# Single replacements in a minibinder against an ABM domain-containing protein

Target, an ABM domain-containing protein: MYAVIRKFNKMRSVDEVARRAEAGLVPILRQSPGFRGYYVINGGNDVGVSINLFDTQDAAQEAHRRAMAWIKDNLSDFYEGQPEVTTGEVIVSVPAQGAMAA

Starting design, a 94-residue minibinder: SESLNQLLDKELKKYGLNLLQGNLSEEVLERVAKVAEEHEGEWTEKDIDNLIFLFENSKVSEELARAVAKRAKETSESKELAEKFEKAIEKLFQ

Modelled complex:
Amino acid sequence: MYAVIRKFNKMRSVDEVARRAEAGLVPILRQSPGFRGYYVINGGNDVGVSINLFDTQDAAQEAHRRAMAWIKDNLSDFYEGQPEVTTGEVIVSVPAQGAMAA
Amino acid sequence: SESLNQLLDKELKKYGLNLLQGNLSEEVLERVAKVAEEHEGEWTEKDIDNLIFLFENSKVSEELARAVAKRAKETSESKELAEKFEKAIEKLFQ
């Protein structure tokens, strides 16, 4: 499993950005091969962070390129500059202890 | 044999960077171009997509971008892939 973390250090209205991403970006990511998960974190102080999880590095890279195109086209008024991007193989993965409804 | 994508990723890791990072410095972009120009293997569509992304999301010089585009034409076995890269470079510089 491979992670791509995007950190926007100057993003206004992070909750609205998250709502727009859920409506518009998530469908794109869910259709992408190897999709595993997507999280948006309100970091406070106009910091927005997303965590993108995919099966493979190649899948994560392709999805990131698609995500950045969407973000530029749809969210350009909410942030400044380029995000800081951290990528890597997930070497520890521990899901929460909870039963999913069948 | 390693792909261009693998060689670029290795080179960027020396700078604490990756194929998805934008705003690369001119020094880093020159290293990317050198790796691309020296690669003797076939360029895949994934290799082309990664290079386009790096150049579109950083302030690459026209001279450097065109040098890599010339190399893509010389080494790519697919005319379509070489044209894809050149079209992206033309869009960057009009």

The site spanned a target helix and neighboring strands. A binder loop placed Leu20 among the target's Val4, Gln61, His64 and Thr87, while the loop's Asn18 and Gln21 hydrogen-bonded to target backbone. The binder's third helix set Lys46, Asp49, Asn50 and Phe53 along the helical face from target Asp58 to Met68.

All structures were computed, and every binding outcome was predicted from a modeled interface rather than measured.

## 1. Asparagine in place of Leu20

Asparagine in place of Leu20 was predicted to be severely damaging. The leucine had rested against the target's Val4, Gln61, His64 and Thr87, with its backbone hydrogen-bonded to His64. The mutant could not be placed reliably on the target, suggesting that a polar amide was ill-suited to this partly nonpolar pocket. Leu20 stayed.

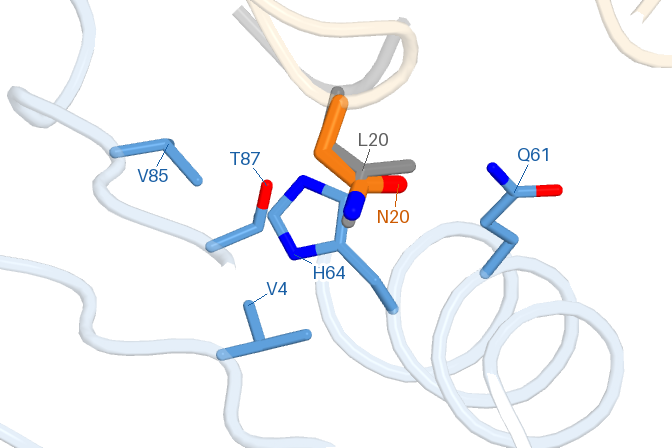
Asparagine (orange) in place of Leu20 (gray), overlaid on the earlier design's pose, with target Val4, Gln61, His64, Val85 and Thr87 in blue. The close-ups each come from a single predicted structure, whose polar contacts are dashed; the text goes by what most predictions agree on, which may be fewer bonds.

## 2. Isoleucine in place of Asn18

With isoleucine in place of Asn18, the design was expected to be a much weaker binder. This loop asparagine had hydrogen-bonded to the backbone of target Val85, which a hydrocarbon side chain cannot do. That loss may explain why no dependable binding arrangement emerged. Asn18 was retained.

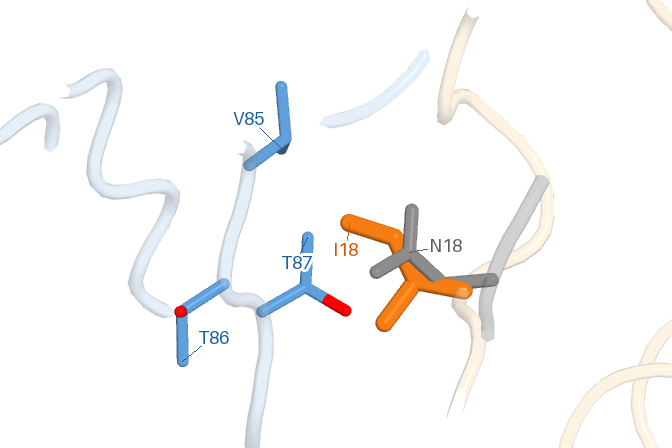
Isoleucine in place of Asn18, overlaid on the earlier design's pose beside target Val85, Thr86 and Thr87.

## 3. Isoleucine in place of Leu20

Isoleucine in place of Leu20 was predicted to be strongly deleterious and was discarded. Leucine had fitted between the target's helix and strands, whereas the mutant's placement was uncertain. The two side chains share size and nonpolar character, but isoleucine branches nearer the backbone, so the pocket probably selected for shape as well as hydrophobicity.

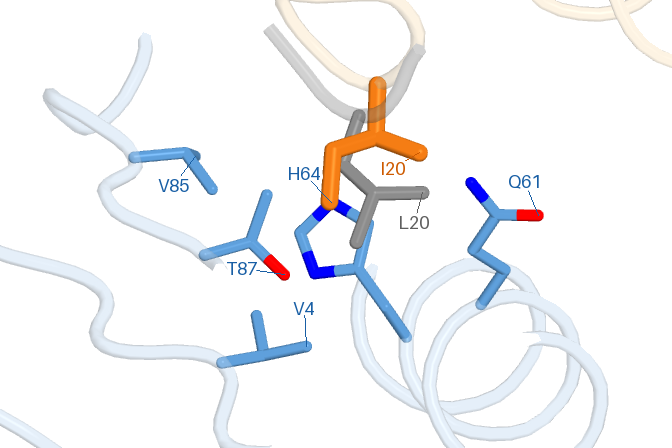
Isoleucine in place of Leu20, with target Val4, Gln61, His64, Val85 and Thr87.

## 4. Asparagine in place of Asp9

In the binder's first helix, asparagine in place of Asp9 was predicted to be damaging. The aspartate had only grazed target Gln57, yet removing its charge left no well-defined complex. So faint a contact did not explain the result. Asp9 was kept.

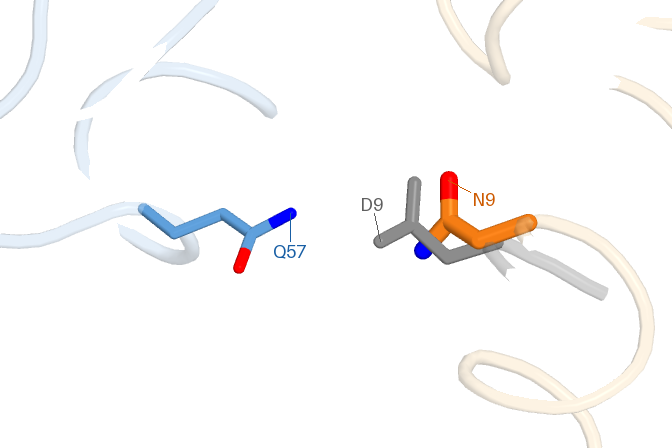
Asparagine in place of Asp9, near target Gln57.

## 5. Tyrosine in place of Phe53

Tyrosine in place of Phe53, in the third helix, was predicted to be neutral. Phenylalanine had lain against the target's His64, Arg65 and Met68. Tyrosine kept the His64 and Arg65 packing and hydrogen-bonded to His64, but lost Met68.

Elsewhere, binder Asn5 gained a hydrogen bond to target Gln61, and binder Asn23 and the Asn57 backbone bonded to target Gln82, while the Leu20 backbone lost its bond to target His64. Gains and losses apparently balanced, and the starting sequence remained the best design so far.

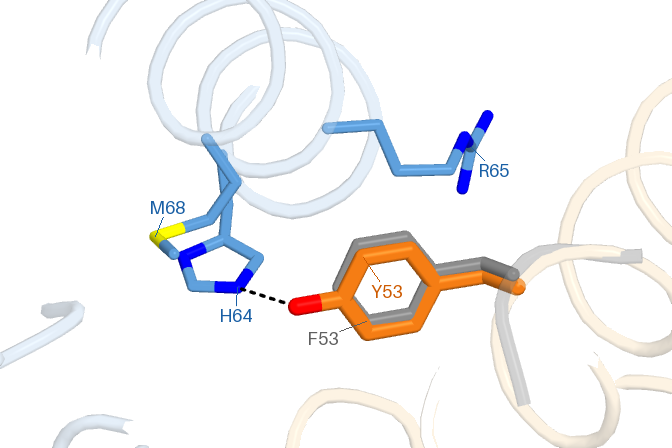
Tyrosine in place of Phe53, with target His64, Arg65 and Met68.

## 6. Tyrosine in place of Asp49

A weaker binder was expected from tyrosine in place of Asp49. This third-helix aspartate had packed against target Arg65 while lying near the like-charged Glu62. Tyrosine removed the charge, but the mutant had no trustworthy docking position. The ring may have been too bulky, or the charge useful beside Arg65. The replacement was dropped.

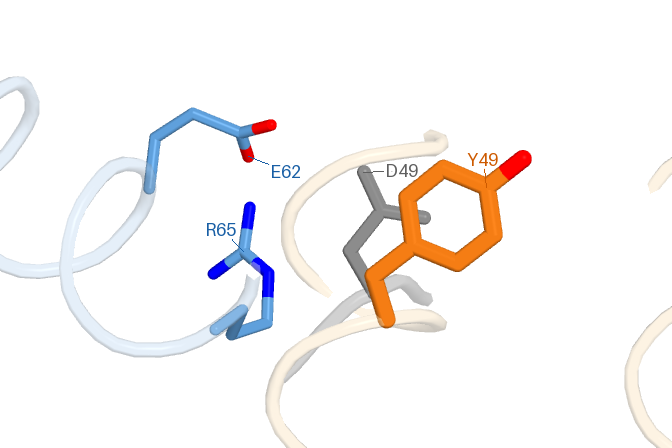
Tyrosine in place of Asp49, with target Glu62 and Arg65.

## 7. Glutamate in place of Asp49

Glutamate in place of Asp49 was predicted to be deleterious. It preserved the negative charge, yet the mutant's position on the target was unresolved. Since both larger side chains fared worse, aspartate's compactness may have mattered beside target Glu62 and Arg65. Asp49 remained.

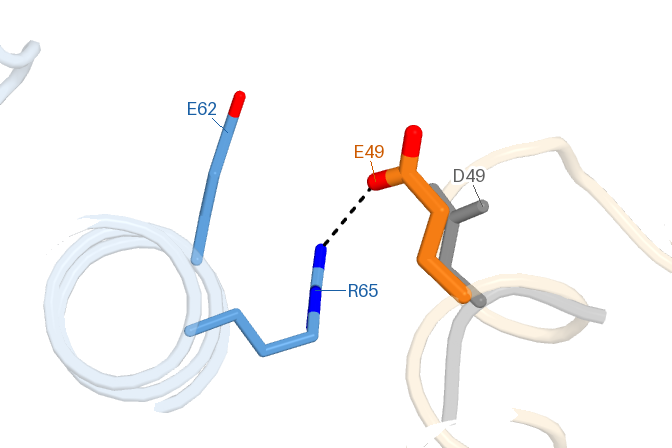
Glutamate in place of Asp49, beside target Glu62 and Arg65.

## 8. Phenylalanine in place of Leu20

Phenylalanine in place of Leu20 was predicted to be advantageous. It preserved leucine's packing partners and the backbone bond to target His64, and also reached the target's Tyr2, Gln57, Ala60 and Val85. The broad, flat ring probably filled the pocket more completely.

Binder Asn5 gained a hydrogen bond to target Gln61, against which binder Leu19 now packed. Binder Gln21 traded its bonds to the backbone of target Pro83 and Val85 for packing against Val85, and binder Asp49 no longer sat close to target Glu62. This mutant became the best design so far.

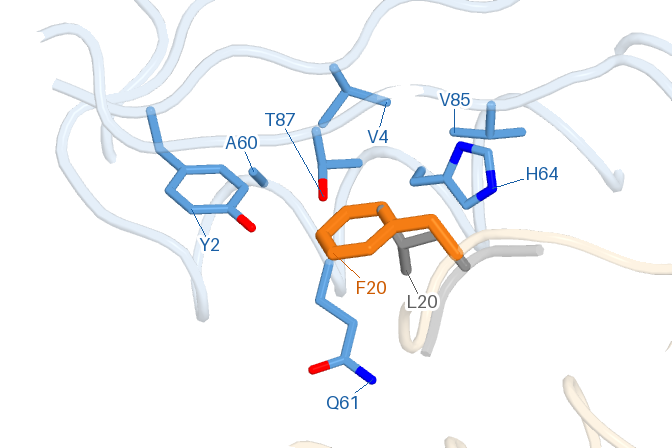
Phenylalanine in place of Leu20, with target Tyr2, Val4, Ala60, Gln61, His64, Val85 and Thr87.

## 9. Asparagine in place of Asp9, with Phe20 present

Asparagine in place of Asp9, now in the Phe20 design, was predicted to be severely damaging. Again the aspartate had only brushed target Gln57, and again the mutant could not be positioned with confidence. The repeated result suggested a role for the carboxylate that the contacts did not reveal. Asp9 stayed.

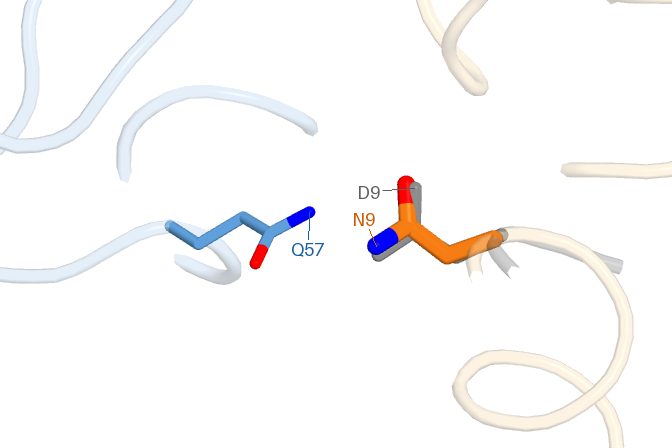
Asparagine in place of Asp9, with target Gln57.

## 10. Aspartate in place of Asn50

The mutant with aspartate in place of Asn50, in the third helix, was expected to be a weaker binder. Aspartate kept asparagine's hydrogen bond to target Gln61 and added a salt bridge to target Arg65, while binder Lys46 also bonded to Gln61.

However, binder Asn5 lost its bond to Gln61. In the loop, Asn18 switched from the target's Val85 backbone to Thr87, Gln21 bonded to that backbone instead, and Phe20 lost contact with Val85. These shifts may have outweighed the salt bridge. The replacement was not kept.

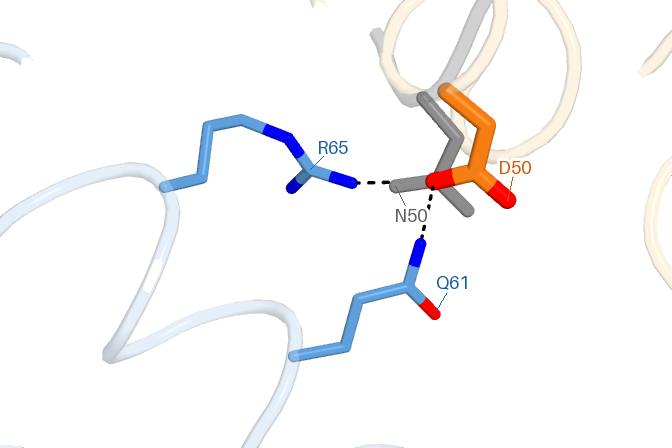
Aspartate in place of Asn50, with target Gln61 and Arg65.

## 11. Histidine in place of Lys46

Histidine in place of Lys46 was predicted to be beneficial. This third-helix lysine had formed a salt bridge with target Asp58. Histidine hydrogen-bonded to Asp58 instead and packed against both it and target Gln61. A compact polar ring, able to bond and pack at once, plausibly suited this surface better than a flexible charged chain. His46 joined Phe20 in the best design so far.

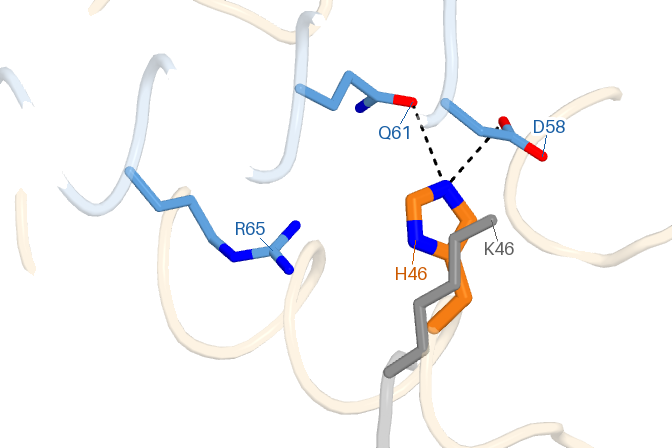
Histidine in place of Lys46, with target Asp58, Gln61 and Arg65.

## 12. Serine in place of Asn50

Serine in place of Asn50 was expected to give a stronger binder. In the His46 design, asparagine had hydrogen-bonded to the target's Gln61 and Arg65. Serine kept only the Gln61 bond, but binder His46 now bonded to Arg65 and packed against target Glu62, while Phe20 lost contact with target Gln57. The smaller, uncharged side chain may have made room for the histidine one helical turn away. Ser50 was carried forward.

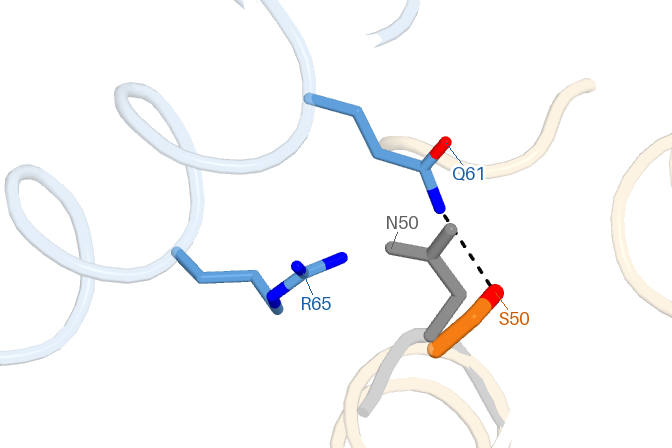
Serine in place of Asn50, beside target Gln61 and Arg65.

## 13. Lysine in place of Gln21

In the binder loop, lysine in place of Gln21 was predicted to be deleterious. Glutamine had by then made only marginal contact with target Val85, whereas lysine hydrogen-bonded to its backbone. Binder Asn18 lost its own bond there, and Phe20 exchanged contact with Val85 for target Gln57. Lysine may have displaced a more useful interaction. Gln21 was retained.

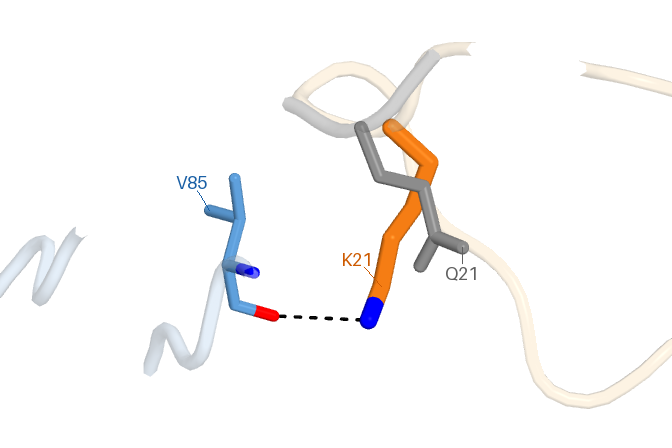
Lysine in place of Gln21, with target Val85.

## 14. Isoleucine in place of Gly22

Isoleucine in place of Gly22 was predicted to be damaging. The loop glycine had scarcely reached target Gln82, while isoleucine packed against Gln82 and Pro83. Binder Asn23 lost its Gln82 contact, Asn18 moved to target Thr87 as Gln21 took over the Val85 backbone bond, and Phe20 traded target Val85 for Gln57. A branched side chain at a flexible position probably disturbed the loop's fit. Gly22 was kept.

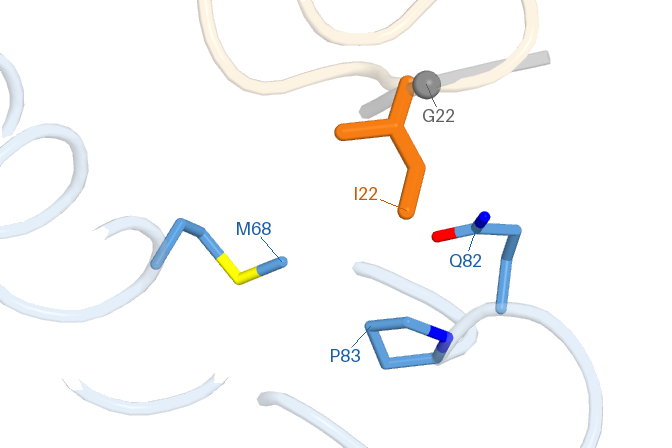
Isoleucine in place of Gly22, with target Met68, Gln82 and Pro83.

## 15. Leucine in place of Phe20

With leucine in place of Phe20, the design was expected to be a far weaker binder. Leucine held the target's Val4, Gln61, His64 and Thr87 but fell short of Tyr2, Ala60 and Val85. A new bond from the binder's Asn57 backbone to target Gln82 evidently did not compensate. Filling the pocket thus appeared important even with His46 and Ser50 present, and Phe20 stayed.

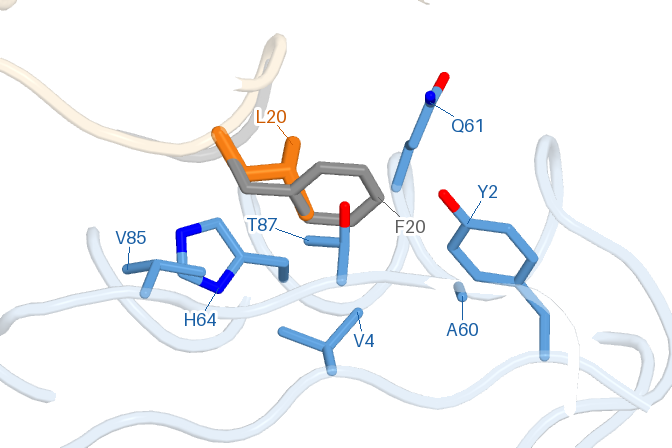
Leucine in place of Phe20, with target Tyr2, Val4, Ala60, Gln61, His64, Val85 and Thr87.

## 16. Leucine in place of Asn57

Leucine in place of Asn57, in the third helix, was predicted to be deleterious. Asparagine had hydrogen-bonded to target Lys72, whereas leucine leaned against target Gln82. Nonpolar contact was probably a poor exchange for a hydrogen bond among these polar residues. Asn57 was retained.

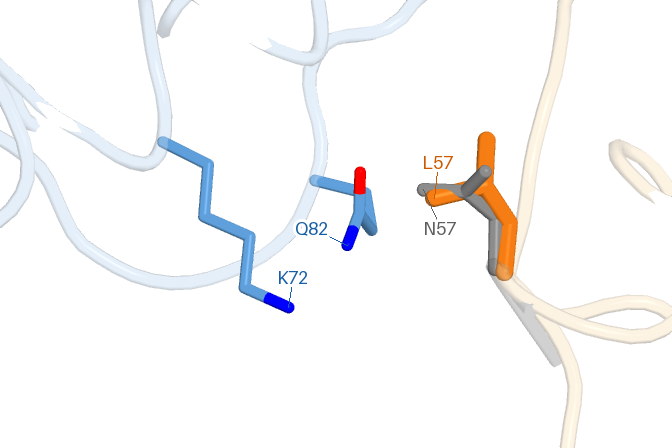
Leucine in place of Asn57, with target Lys72 and Gln82.

## The best design and what the predictions favored

The best design overall carried Phe20, His46 and Ser50 and was expected to be a much stronger binder than the starting design.

Final sequence: SESLNQLLDKELKKYGLNLFQGNLSEEVLERVAKVAEEHEGEWTEHDIDSLIFLFENSKVSEELARAVAKRAKETSESKELAEKFEKAIEKLFQ

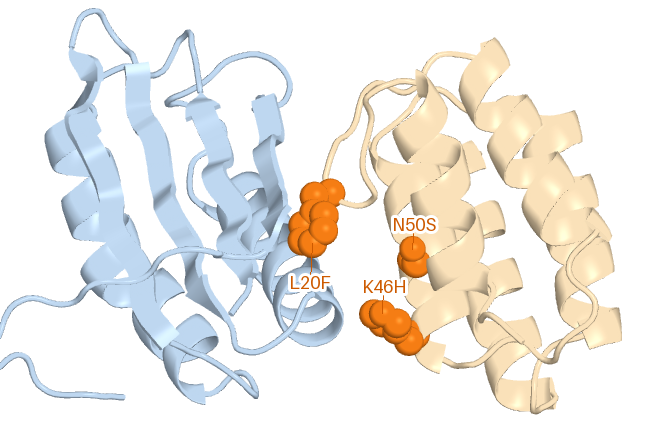
The whole final complex, with the target pale blue, the binder pale orange and side chains that differ from the start as orange spheres.

Above all, the predictions favored a large nonpolar ring at binder position 20, filling the pocket between the target's helix and strands. Phenylalanine surpassed leucine, while isoleucine and asparagine fell far below it. The surrounding loop did best with Asn18 bonded to the target's Val85 backbone, glutamine at 21 and glycine at 22. Mutants that lost both this bond and Phe20's contact with Val85 fared worse despite new contacts elsewhere.

Along the target helix, the predictions favored a polar ring at binder position 46, a small hydroxyl side chain at 50 and the short aspartate at 49. Either phenylalanine or tyrosine was tolerated at 53. They also favored Asn57, bonded to target Lys72, and Asp9, which hydrogen-bonded to target Gln57 in the final model. They argued against neutralizing position 9, enlarging 22 or 49, placing lysine at 21 or aspartate at 50, and exchanging the amides at 18 and 57 for nonpolar side chains.